# Editing an antibody Fv against a Bacillota glutaredoxin

The starting design is an antibody Fv set against loops and neighboring helices of a glutaredoxin from Bacillota. All structures and binding outcomes here are model predictions, not laboratory measurements.

Target: MKLELFGFETCPFCKVVRAEIAAQGRTDVTEYDIYKDDEAYNRLITVGGKEQCPCLFVDDKPLYESAEIIRFLKEHPQA

Starting design: VH: QVQLKESGPGLVAPSQSLSITCTVSGFSLSNNLVHWVRQPPGKGLEWLGVIWVSEGPLYNSALMSRLSINRDNSKSQVFLKLNSLQTDDTAIYYCARAVNIRALYLAYWGQGTLVTVSA VL: DIQMTQSPASLSASVGETVTITCRASENIDNRLAWYQHKQGKSPQLLVYNSNNLAEGVPSRFSGSGSGTQFSLKINSLQPEDFGSYYCQHIDDILFTFGGGTKLEIK

Backbone model:
Amino acid sequence: MKLELFGFETCPFCKVVRAEIAAQGRTDVTEYDIYKDDEAYNRLITVGGKEQCPCLFVDDKPLYESAEIIRFLKEHPQA
Amino acid sequence: QVQLKESGPGLVAPSQSLSITCTVSGFSLSNNLVHWVRQPPGKGLEWLGVIWVSEGPLYNSALMSRLSINRDNSKSQVFLKLNSLQTDDTAIYYCARAVNIRALYLAYWGQGTLVTVSA
Amino acid sequence: DIQMTQSPASLSASVGETVTITCRASENIDNRLAWYQHKQGKSPQLLVYNSNNLAEGVPSRFSGSGSGTQFSLKINSLQPEDFGSYYCQHIDDILFTFGGGTKLEIK
């Protein structure tokens, strides 16, 4: 399962997702900063479809909203 | 052709609530953030808050106990509500839009609506 | 919260003069700062974004500079339409903070 989290450093909603990742001790989530990476921003808009962070891509499918992302991470712990 | 227009009550009594509507055109609220800013007479600009696409709103911490921002995407409207009004809530109220989530400076502004809080 | 300290609070100048307005952030905000012009009876207008980029349609006599905690807006060869109020705003966070403003008046 490929997990890619799109966000930016100062986003309050991104911070709560990152806190969940840290609390689980997960190492299977690759993080992208849309402020520093043009390709990541383009993917967020064109594949994700919303001008919003955070977005977790789960096997290339976008999942929006920090609460939904946190629920997903709790339901699918790292093996 | 991005446009925003505020519509408010004009005059409101202290201790009551203020409701202002921002009607937008030329863009979709489903994909864009809307900010609220006010200017009290003789004072500077004060950021009030922002409503996100599907995340909850974020508020100026000094006002968050009295302030709520909501939207109705089907009507292309964003709503500002400020409770427990005081005379120093008198201001011109603006809605504004950033360019995009990566370009958060406010490039598009409504014309503003004056709200006077007076007995 | 990041505080923005803007100076001077007011400034008198003549047409043709050059003026500089400054803004200081309480924390490092890199280049994430915008400048706005606000004339009485009008909506605020974006002048400069990301510290030194002119917004579309803004005359080249305006320029922004700075990074970190210290920023400036310079207006070369003032024109009559340049009198009004100027505000800086940090944009390093979606929780915005404006500076206190600078009122630029005709001398």

HC and LC mark the binder's heavy and light chains, each numbered sequentially rather than by an antibody scheme.

In CDR-H2, HC Trp52, Val53, Ser54, Glu55 and Leu58 cover target Pro12, Phe13, Gln52, Glu65 and Ser66. In CDR-H3, HC Ile101 lies against target Phe8 and the loop from Glu51 to Cys53, while HC Arg102 reaches target Ile34, Tyr35, Asp38 and Tyr41. LC Arg32 meets target Tyr35, and CDR-L3 runs past target Thr10 and Pro12.

Each step is compared with the baseline, the best design so far.

## Step 1

Q: What does HC Asn31→Lys do in CDR-H1?

A: Predicted binding is about the same, so the baseline stays. Asparagine only grazes target Gly49, Lys50 and Glu51. Lysine makes a backbone-to-backbone hydrogen bond with Glu51, which does not use its charge and brings no evident gain.

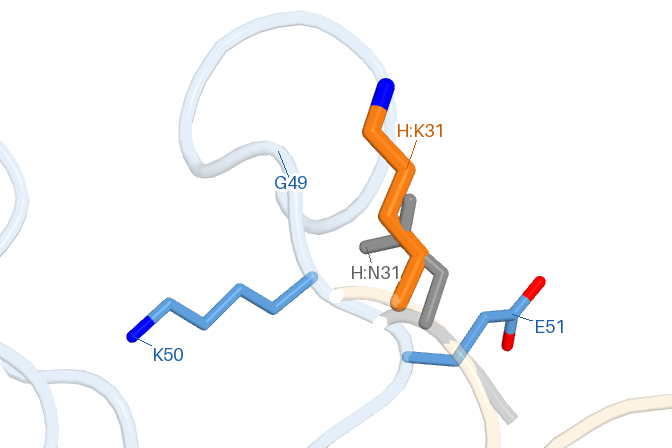
HC Asn31→Lys near target Gly49, Lys50 and Glu51, with the old side chain gray, the new one orange and target residues blue. Here and below, any dashes link polar atoms that lie close in one sampled model; the text goes by what most predictions agree on, which may be fewer bonds.

## Step 2

Q: How does HC Ser54→Lys fare in CDR-H2?

A: It is expected to be a weaker binder and is dropped. Serine hydrogen-bonds to target Gln52 and Glu65, whereas lysine rests against Glu65 without forming a salt bridge. HC Glu55 also loses hold of target Gln52, and target Glu9 now sits near both LC Arg32 and the like-charged LC Asp30. This wider disturbance may account for the cost.

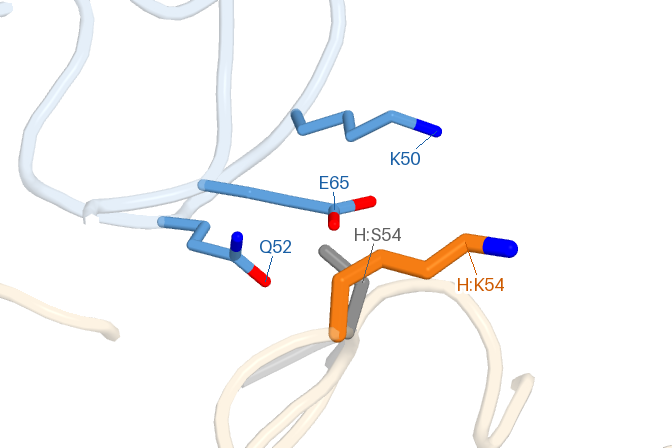
HC Ser54→Lys with target Lys50, Gln52 and Glu65.

## Step 3

Q: What follows from LC Asp93→Tyr in CDR-L3?

A: The design ranks lower and is set aside. Aspartate touches target Thr10, and tyrosine extends that contact to Phe8 and Cys11. The added contact does not explain the loss, though the ring may be too bulky here.

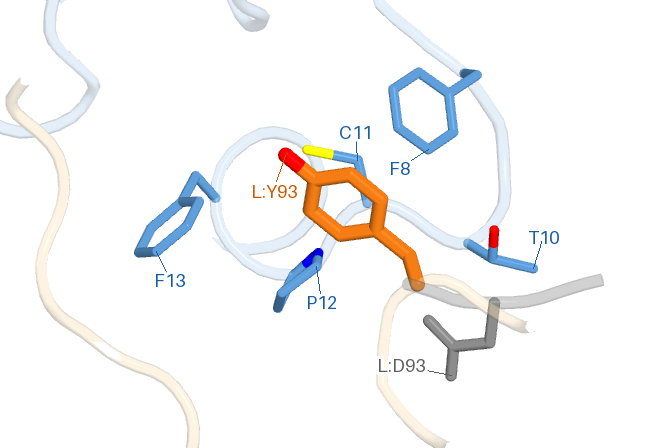
LC Asp93→Tyr beside target Phe8, Thr10, Cys11, Pro12 and Phe13.

## Step 4

Q: What is the effect of HC Ile101→Thr in CDR-H3?

A: It is far less likely to bind, by the model, and is discarded. Isoleucine nestles against target Phe8, Glu51, Gln52 and Cys53, with backbone hydrogen bonds to Tyr35 and Glu51. With threonine, the model cannot place the antibody reliably. The smaller, more polar side chain probably removes a hydrophobic anchor.

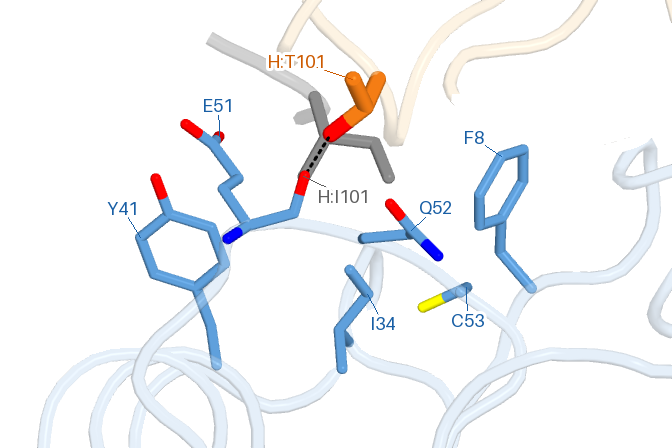
HC Ile101→Thr among target Phe8, Ile34, Tyr41, Glu51, Gln52 and Cys53.

## Step 5

Q: What happens with LC Asp92→Tyr in CDR-L3?

A: Predicted binding is stronger, and the edit enters the baseline. The backbone hydrogen bond to target Thr10 survives, and tyrosine now also lies against that residue. The ring plausibly covers surface that the short, charged aspartate leaves open.

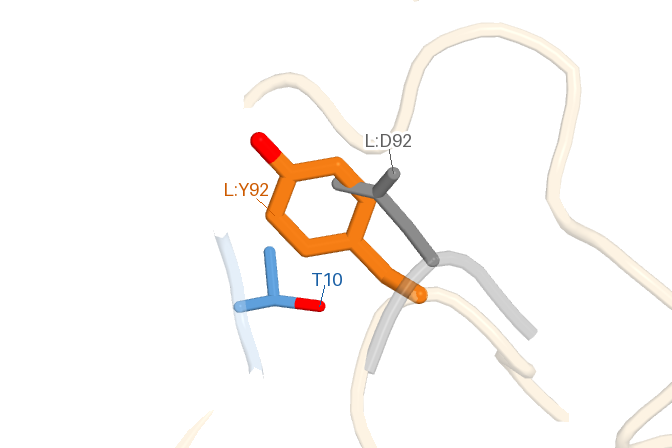
LC Asp92→Tyr next to target Thr10.

## Step 6

Q: How does HC Trp52→Gln affect CDR-H2?

A: The edit is computed to be strongly unfavorable and is not kept. In this baseline, tryptophan spans target Phe8, Cys11, Phe13, Gln52 and Cys53, a patch that glutamine only skims. HC Ile101 loses target Phe8, and HC Glu55 ends up near the like-charged target Glu65. A flexible amide seems unable to stand in for the broad indole ring.

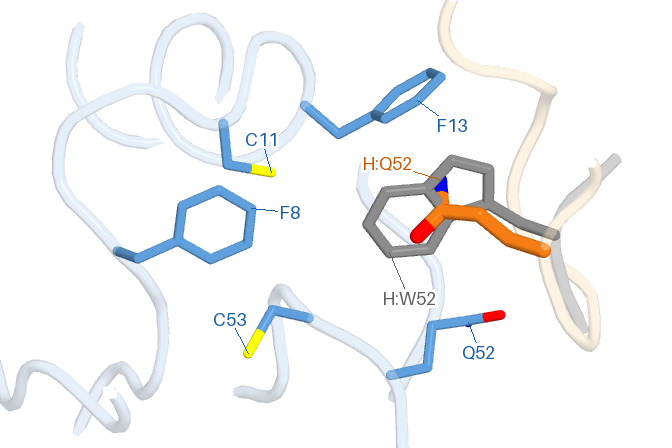
HC Trp52→Gln facing target Phe8, Cys11, Phe13, Gln52 and Cys53.

## Step 7

Q: What comes of HC Gly56→Trp in CDR-H2?

A: Predicted binding is weaker, so glycine stays. Glycine hardly reaches target Phe13, while tryptophan rests against it. Aromatic contact often helps, so the contacts leave this result unexplained.

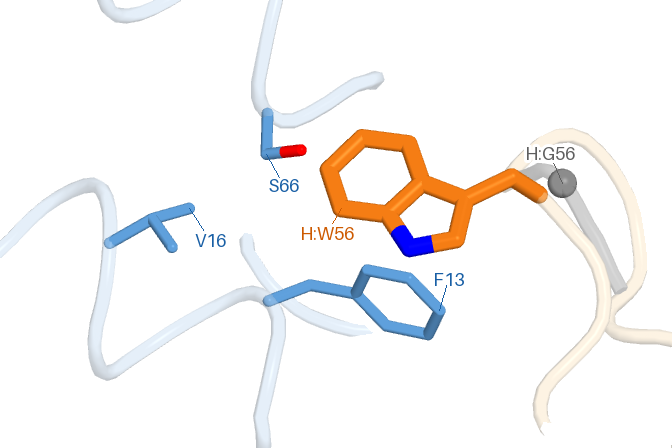
HC Gly56→Trp near target Phe13, Val16 and Ser66.

## Step 8

Q: And HC Gly56→Pro, at the same position?

A: This design ranks higher and becomes the baseline. Proline also closes the gap to target Phe13, and HC Asn31 gains contact with target Glu51. Since tryptophan reaches Phe13 too, the benefit more likely comes from proline's compact shape or its stiffening of the loop.

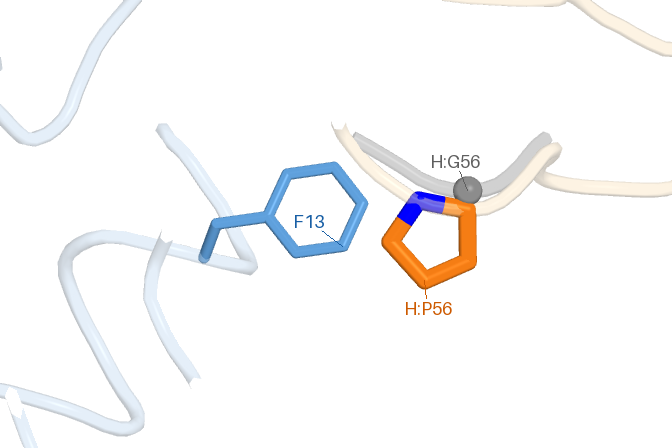
HC Gly56→Pro beside target Phe13.

## Step 9

Q: Where does HC Trp52→Tyr leave the design?

A: It is expected to be a much weaker binder, and tryptophan stays. Tyrosine keeps the contact with target Phe13 but gives up Gln52. HC Asn31 lets go of target Glu51, and HC Ser54 loses its hydrogen bond to target Glu65. Together with step 6, this suggests that the indole's size and shape matter beyond aromaticity alone.

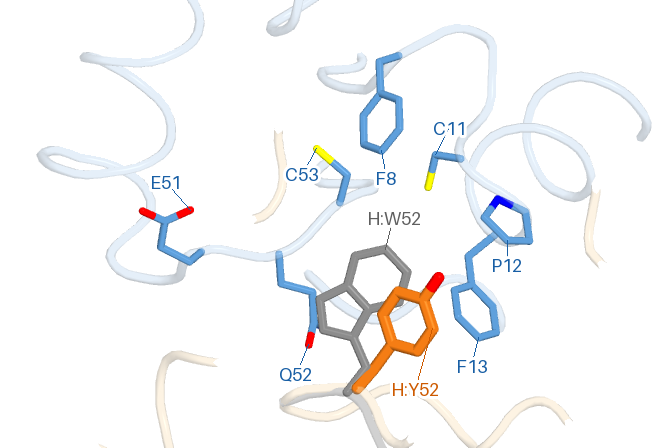
HC Trp52→Tyr with target Phe8, Cys11, Pro12, Phe13, Glu51, Gln52 and Cys53.

## Step 10

Q: What does HC Ser30→Thr do in CDR-H1?

A: The design ranks level with the baseline, which stands. Neither residue keeps a consistent contact with the target, so the extra methyl group probably has nothing to act on.

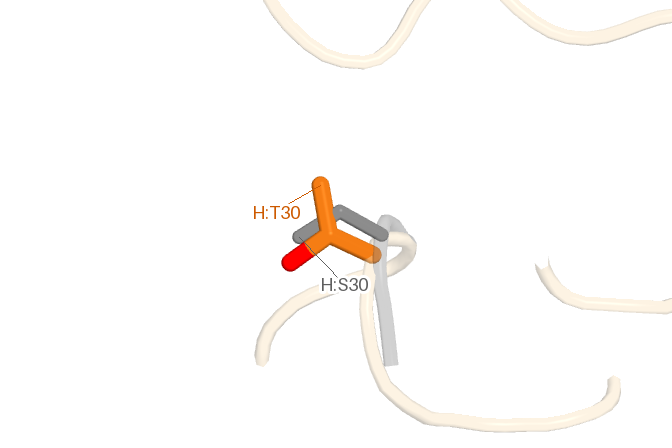
HC Ser30→Thr, with no target residue close enough to show.

## Step 11

Q: How does HC Leu58→Pro turn out in CDR-H2?

A: Predicted binding is far weaker, and the edit is dropped. Both residues touch target Phe13, but with proline, HC Asn31 loses target Glu51 and HC Glu55 loses its backbone hydrogen bond to target Gln52. Proline restricts the backbone and lacks an amide hydrogen, so it may distort the loop from this position.

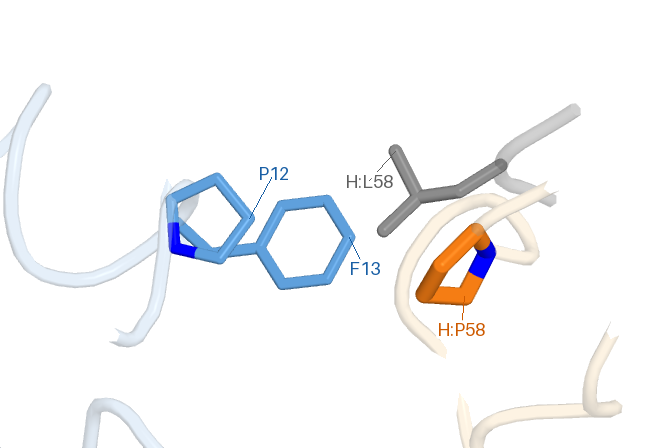
HC Leu58→Pro near target Pro12 and Phe13.

## Step 12

Q: What results from HC Glu55→Tyr in CDR-H2?

A: The design ranks far lower, so glutamate remains. Glutamate hydrogen-bonds to both the side chain and backbone of target Ser66, and through its own backbone to target Gln52. Of these bonds, tyrosine keeps only the one to the Ser66 backbone, though it adds contact with target Cys53.

HC Asn100 takes up contact with target Glu51 as HC Asn31 loses it, and HC Trp52 parts from target Gln52. Ser66 lies at the start of a helix, a setting that probably suits a carboxylate better than a bulky ring.

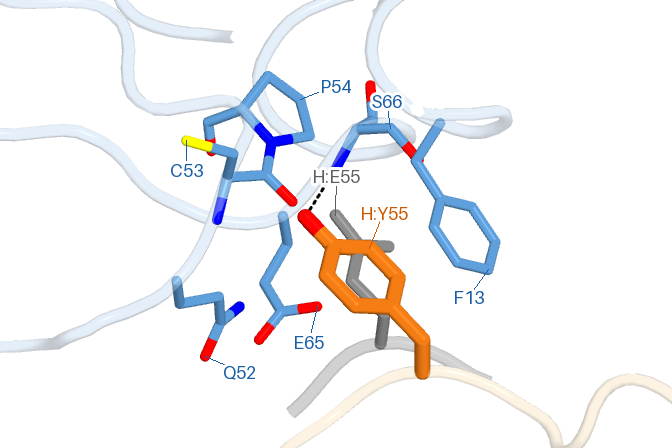
HC Glu55→Tyr among target Phe13, Gln52, Cys53, Pro54, Glu65 and Ser66.

## Step 13

Q: What do LC Arg32→Lys/Asp93→Asn do together in CDR-L1 and CDR-L3?

A: Predicted binding is essentially unchanged, and neither edit is carried forward. Lysine rests on target Tyr35 as arginine does, and asparagine takes over aspartate's contact with target Thr10. HC Val53 gains a backbone hydrogen bond to target Gln52. The pair seems tolerated because one edit preserves charge and the other shape.

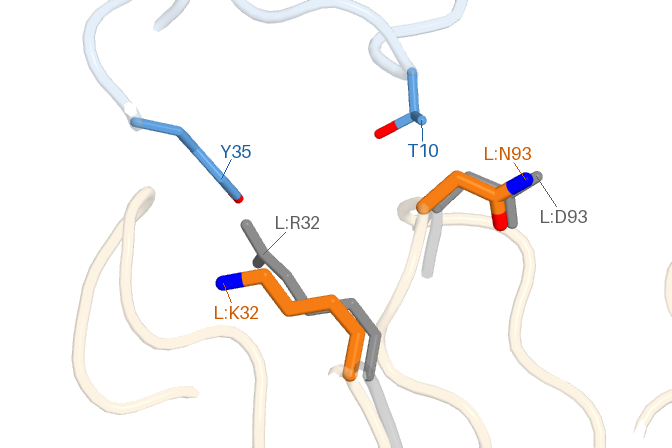
LC Arg32→Lys/Asp93→Asn with target Thr10 and Tyr35.

## Step 14

Q: What about HC Asn32→His/Val53→Gly, in CDR-H1 and CDR-H2?

A: The pair is computed to be favorable, and both edits join the baseline. HC position 32 has no lasting target contact before or after, and glycine gives up most of valine's contact with target Gln52.

Elsewhere, HC Trp52 gains target Cys53, HC Leu58 gains target Pro12, and HC Ile101 trades target Phe8 for Tyr41. HC Asn31 sits less closely on target Glu51, and HC Glu55 loses its backbone bond to target Gln52. The loops may settle into a better fit, but neither edit can be credited alone.

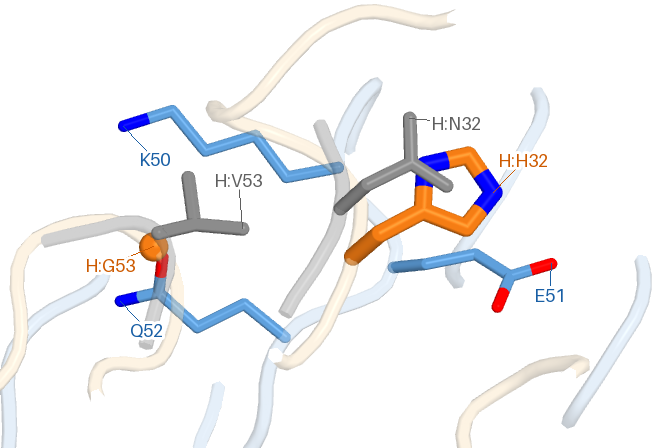
HC Asn32→His/Val53→Gly near target Lys50, Glu51 and Gln52.

## Step 15

Q: How does HC Asn31→Lys fare on the present baseline?

A: This time it is less likely to bind, by the model, and is rejected. Asparagine now hydrogen-bonds to the backbone of target Glu51, while lysine merely brushes Gly49 and Glu51. In step 1 asparagine has no such bond to lose, which may explain the difference.

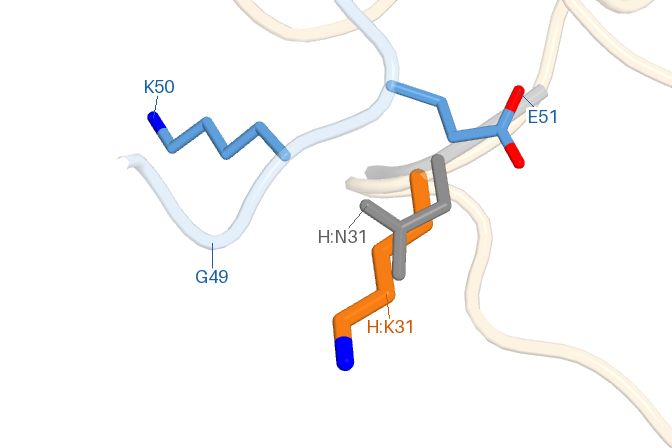
HC Asn31→Lys beside target Gly49, Lys50 and Glu51.

## Step 16

Q: What is the effect of HC Ser54→Glu?

A: The design ranks about the same, leaving the baseline in place. Glutamate forfeits serine's hydrogen bonds to target Gln52 and Glu65 and puts its negative charge against Glu65. The contacts do not explain why this is tolerated. The result suggests that losing serine's bonds is not the whole reason for lysine's cost in step 2, although the baselines differ.

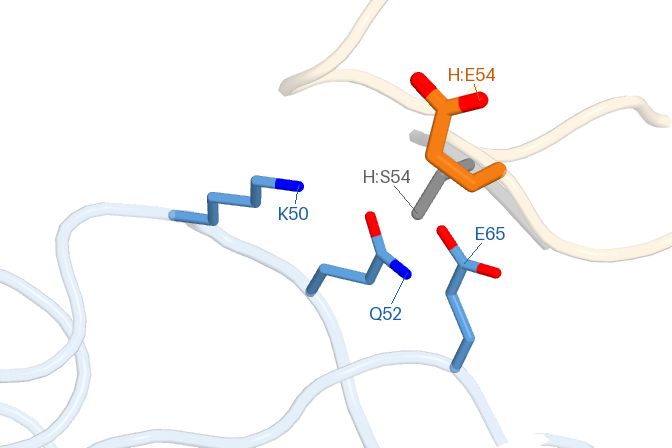
HC Ser54→Glu with target Lys50, Gln52 and Glu65.

## Step 17

Q: How do HC Ser30→Thr/Asn31→Lys behave in combination?

A: The result is expected to be a weaker binder, and both edits are dropped. Serine grazes target Lys50 and Gln52, threonine only Gln52. Lysine again loses asparagine's bond to the target Glu51 backbone. Step 15 shows that lysine alone lowers predicted binding on this baseline, so it is the likely cause.

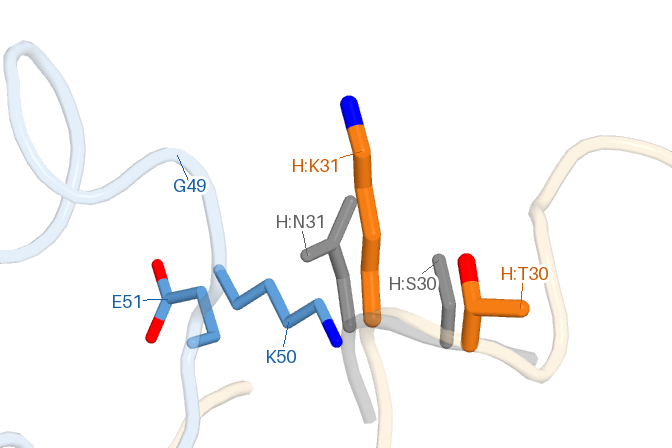
HC Ser30→Thr/Asn31→Lys near target Gly49, Lys50 and Glu51.

## Step 18

Q: What happens with HC Arg102→Tyr in CDR-H3?

A: Predicted binding is much weaker, so arginine stays. Arginine forms a salt bridge with target Asp38, hydrogen-bonds to the Ile34 backbone and lies along Ile34, Tyr35 and Tyr41. Tyrosine keeps touching Ile34 and Tyr35 but turns toward Phe8 and Thr10.

The antibody shifts, pulling HC Trp52 from target Cys11 and Glu51, and HC Pro56 from target Phe13. Arginine's reach and charge probably help fix the binder's orientation.

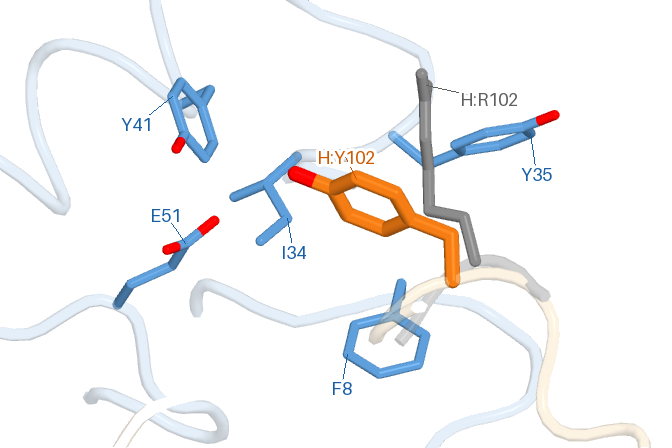
HC Arg102→Tyr with target Phe8, Ile34, Tyr35, Tyr41 and Glu51, the old binder overlaid on the new pose.

## The resulting design

The best design overall is the baseline from step 14, carrying LC Asp92→Tyr and HC Asn32→His/Val53→Gly/Gly56→Pro. It ranks far higher than the start, and its interface is predicted with confidence.

Final design: VH: QVQLKESGPGLVAPSQSLSITCTVSGFSLSNHLVHWVRQPPGKGLEWLGVIWGSEPPLYNSALMSRLSINRDNSKSQVFLKLNSLQTDDTAIYYCARAVNIRALYLAYWGQGTLVTVSA VL: DIQMTQSPASLSASVGETVTITCRASENIDNRLAWYQHKQGKSPQLLVYNSNNLAEGVPSRFSGSGSGTQFSLKINSLQPEDFGSYYCQHIYDILFTFGGGTKLEIK

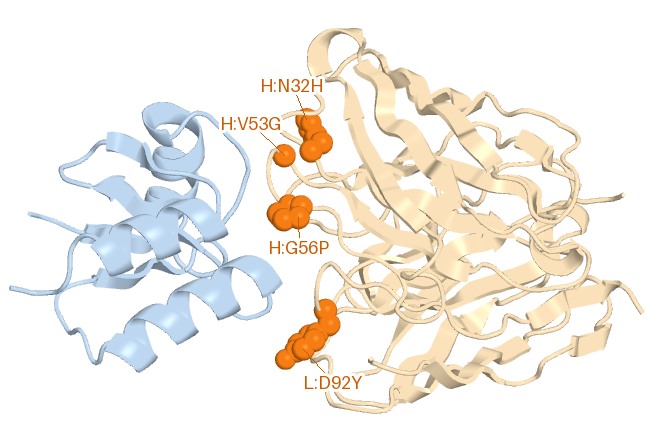
The whole final complex, with the target pale blue, the binder pale orange and side chains that differ from the start as orange spheres.

## What this target wants

The predictions favor an interface carried by CDR-H2 and CDR-H3. HC Trp52 supplies a broad indole over target Phe8, Cys11, Phe13, Gln52 and Cys53, and HC Ile101 a hydrophobic side chain against target Ile34, Tyr41 and Glu51. HC Arg102 provides a long cation for target Asp38, and HC Glu55 a carboxylate for target Ser66.

Around these, the model prefers HC Pro56 and Leu58 beside target Phe13, LC Tyr92 on target Thr10, and HC Asn31 where it can bond to the target Glu51 backbone. HC His32 and Gly53 are supported only as a pair.

The predictions argue against shrinking HC Trp52 or Ile101, putting bulky aromatics at HC 55, 56 or 102 or LC 93, and placing proline at HC 58. They also disfavor lysine at HC 54 and, in the final setting, at HC 31, despite the target glutamates nearby.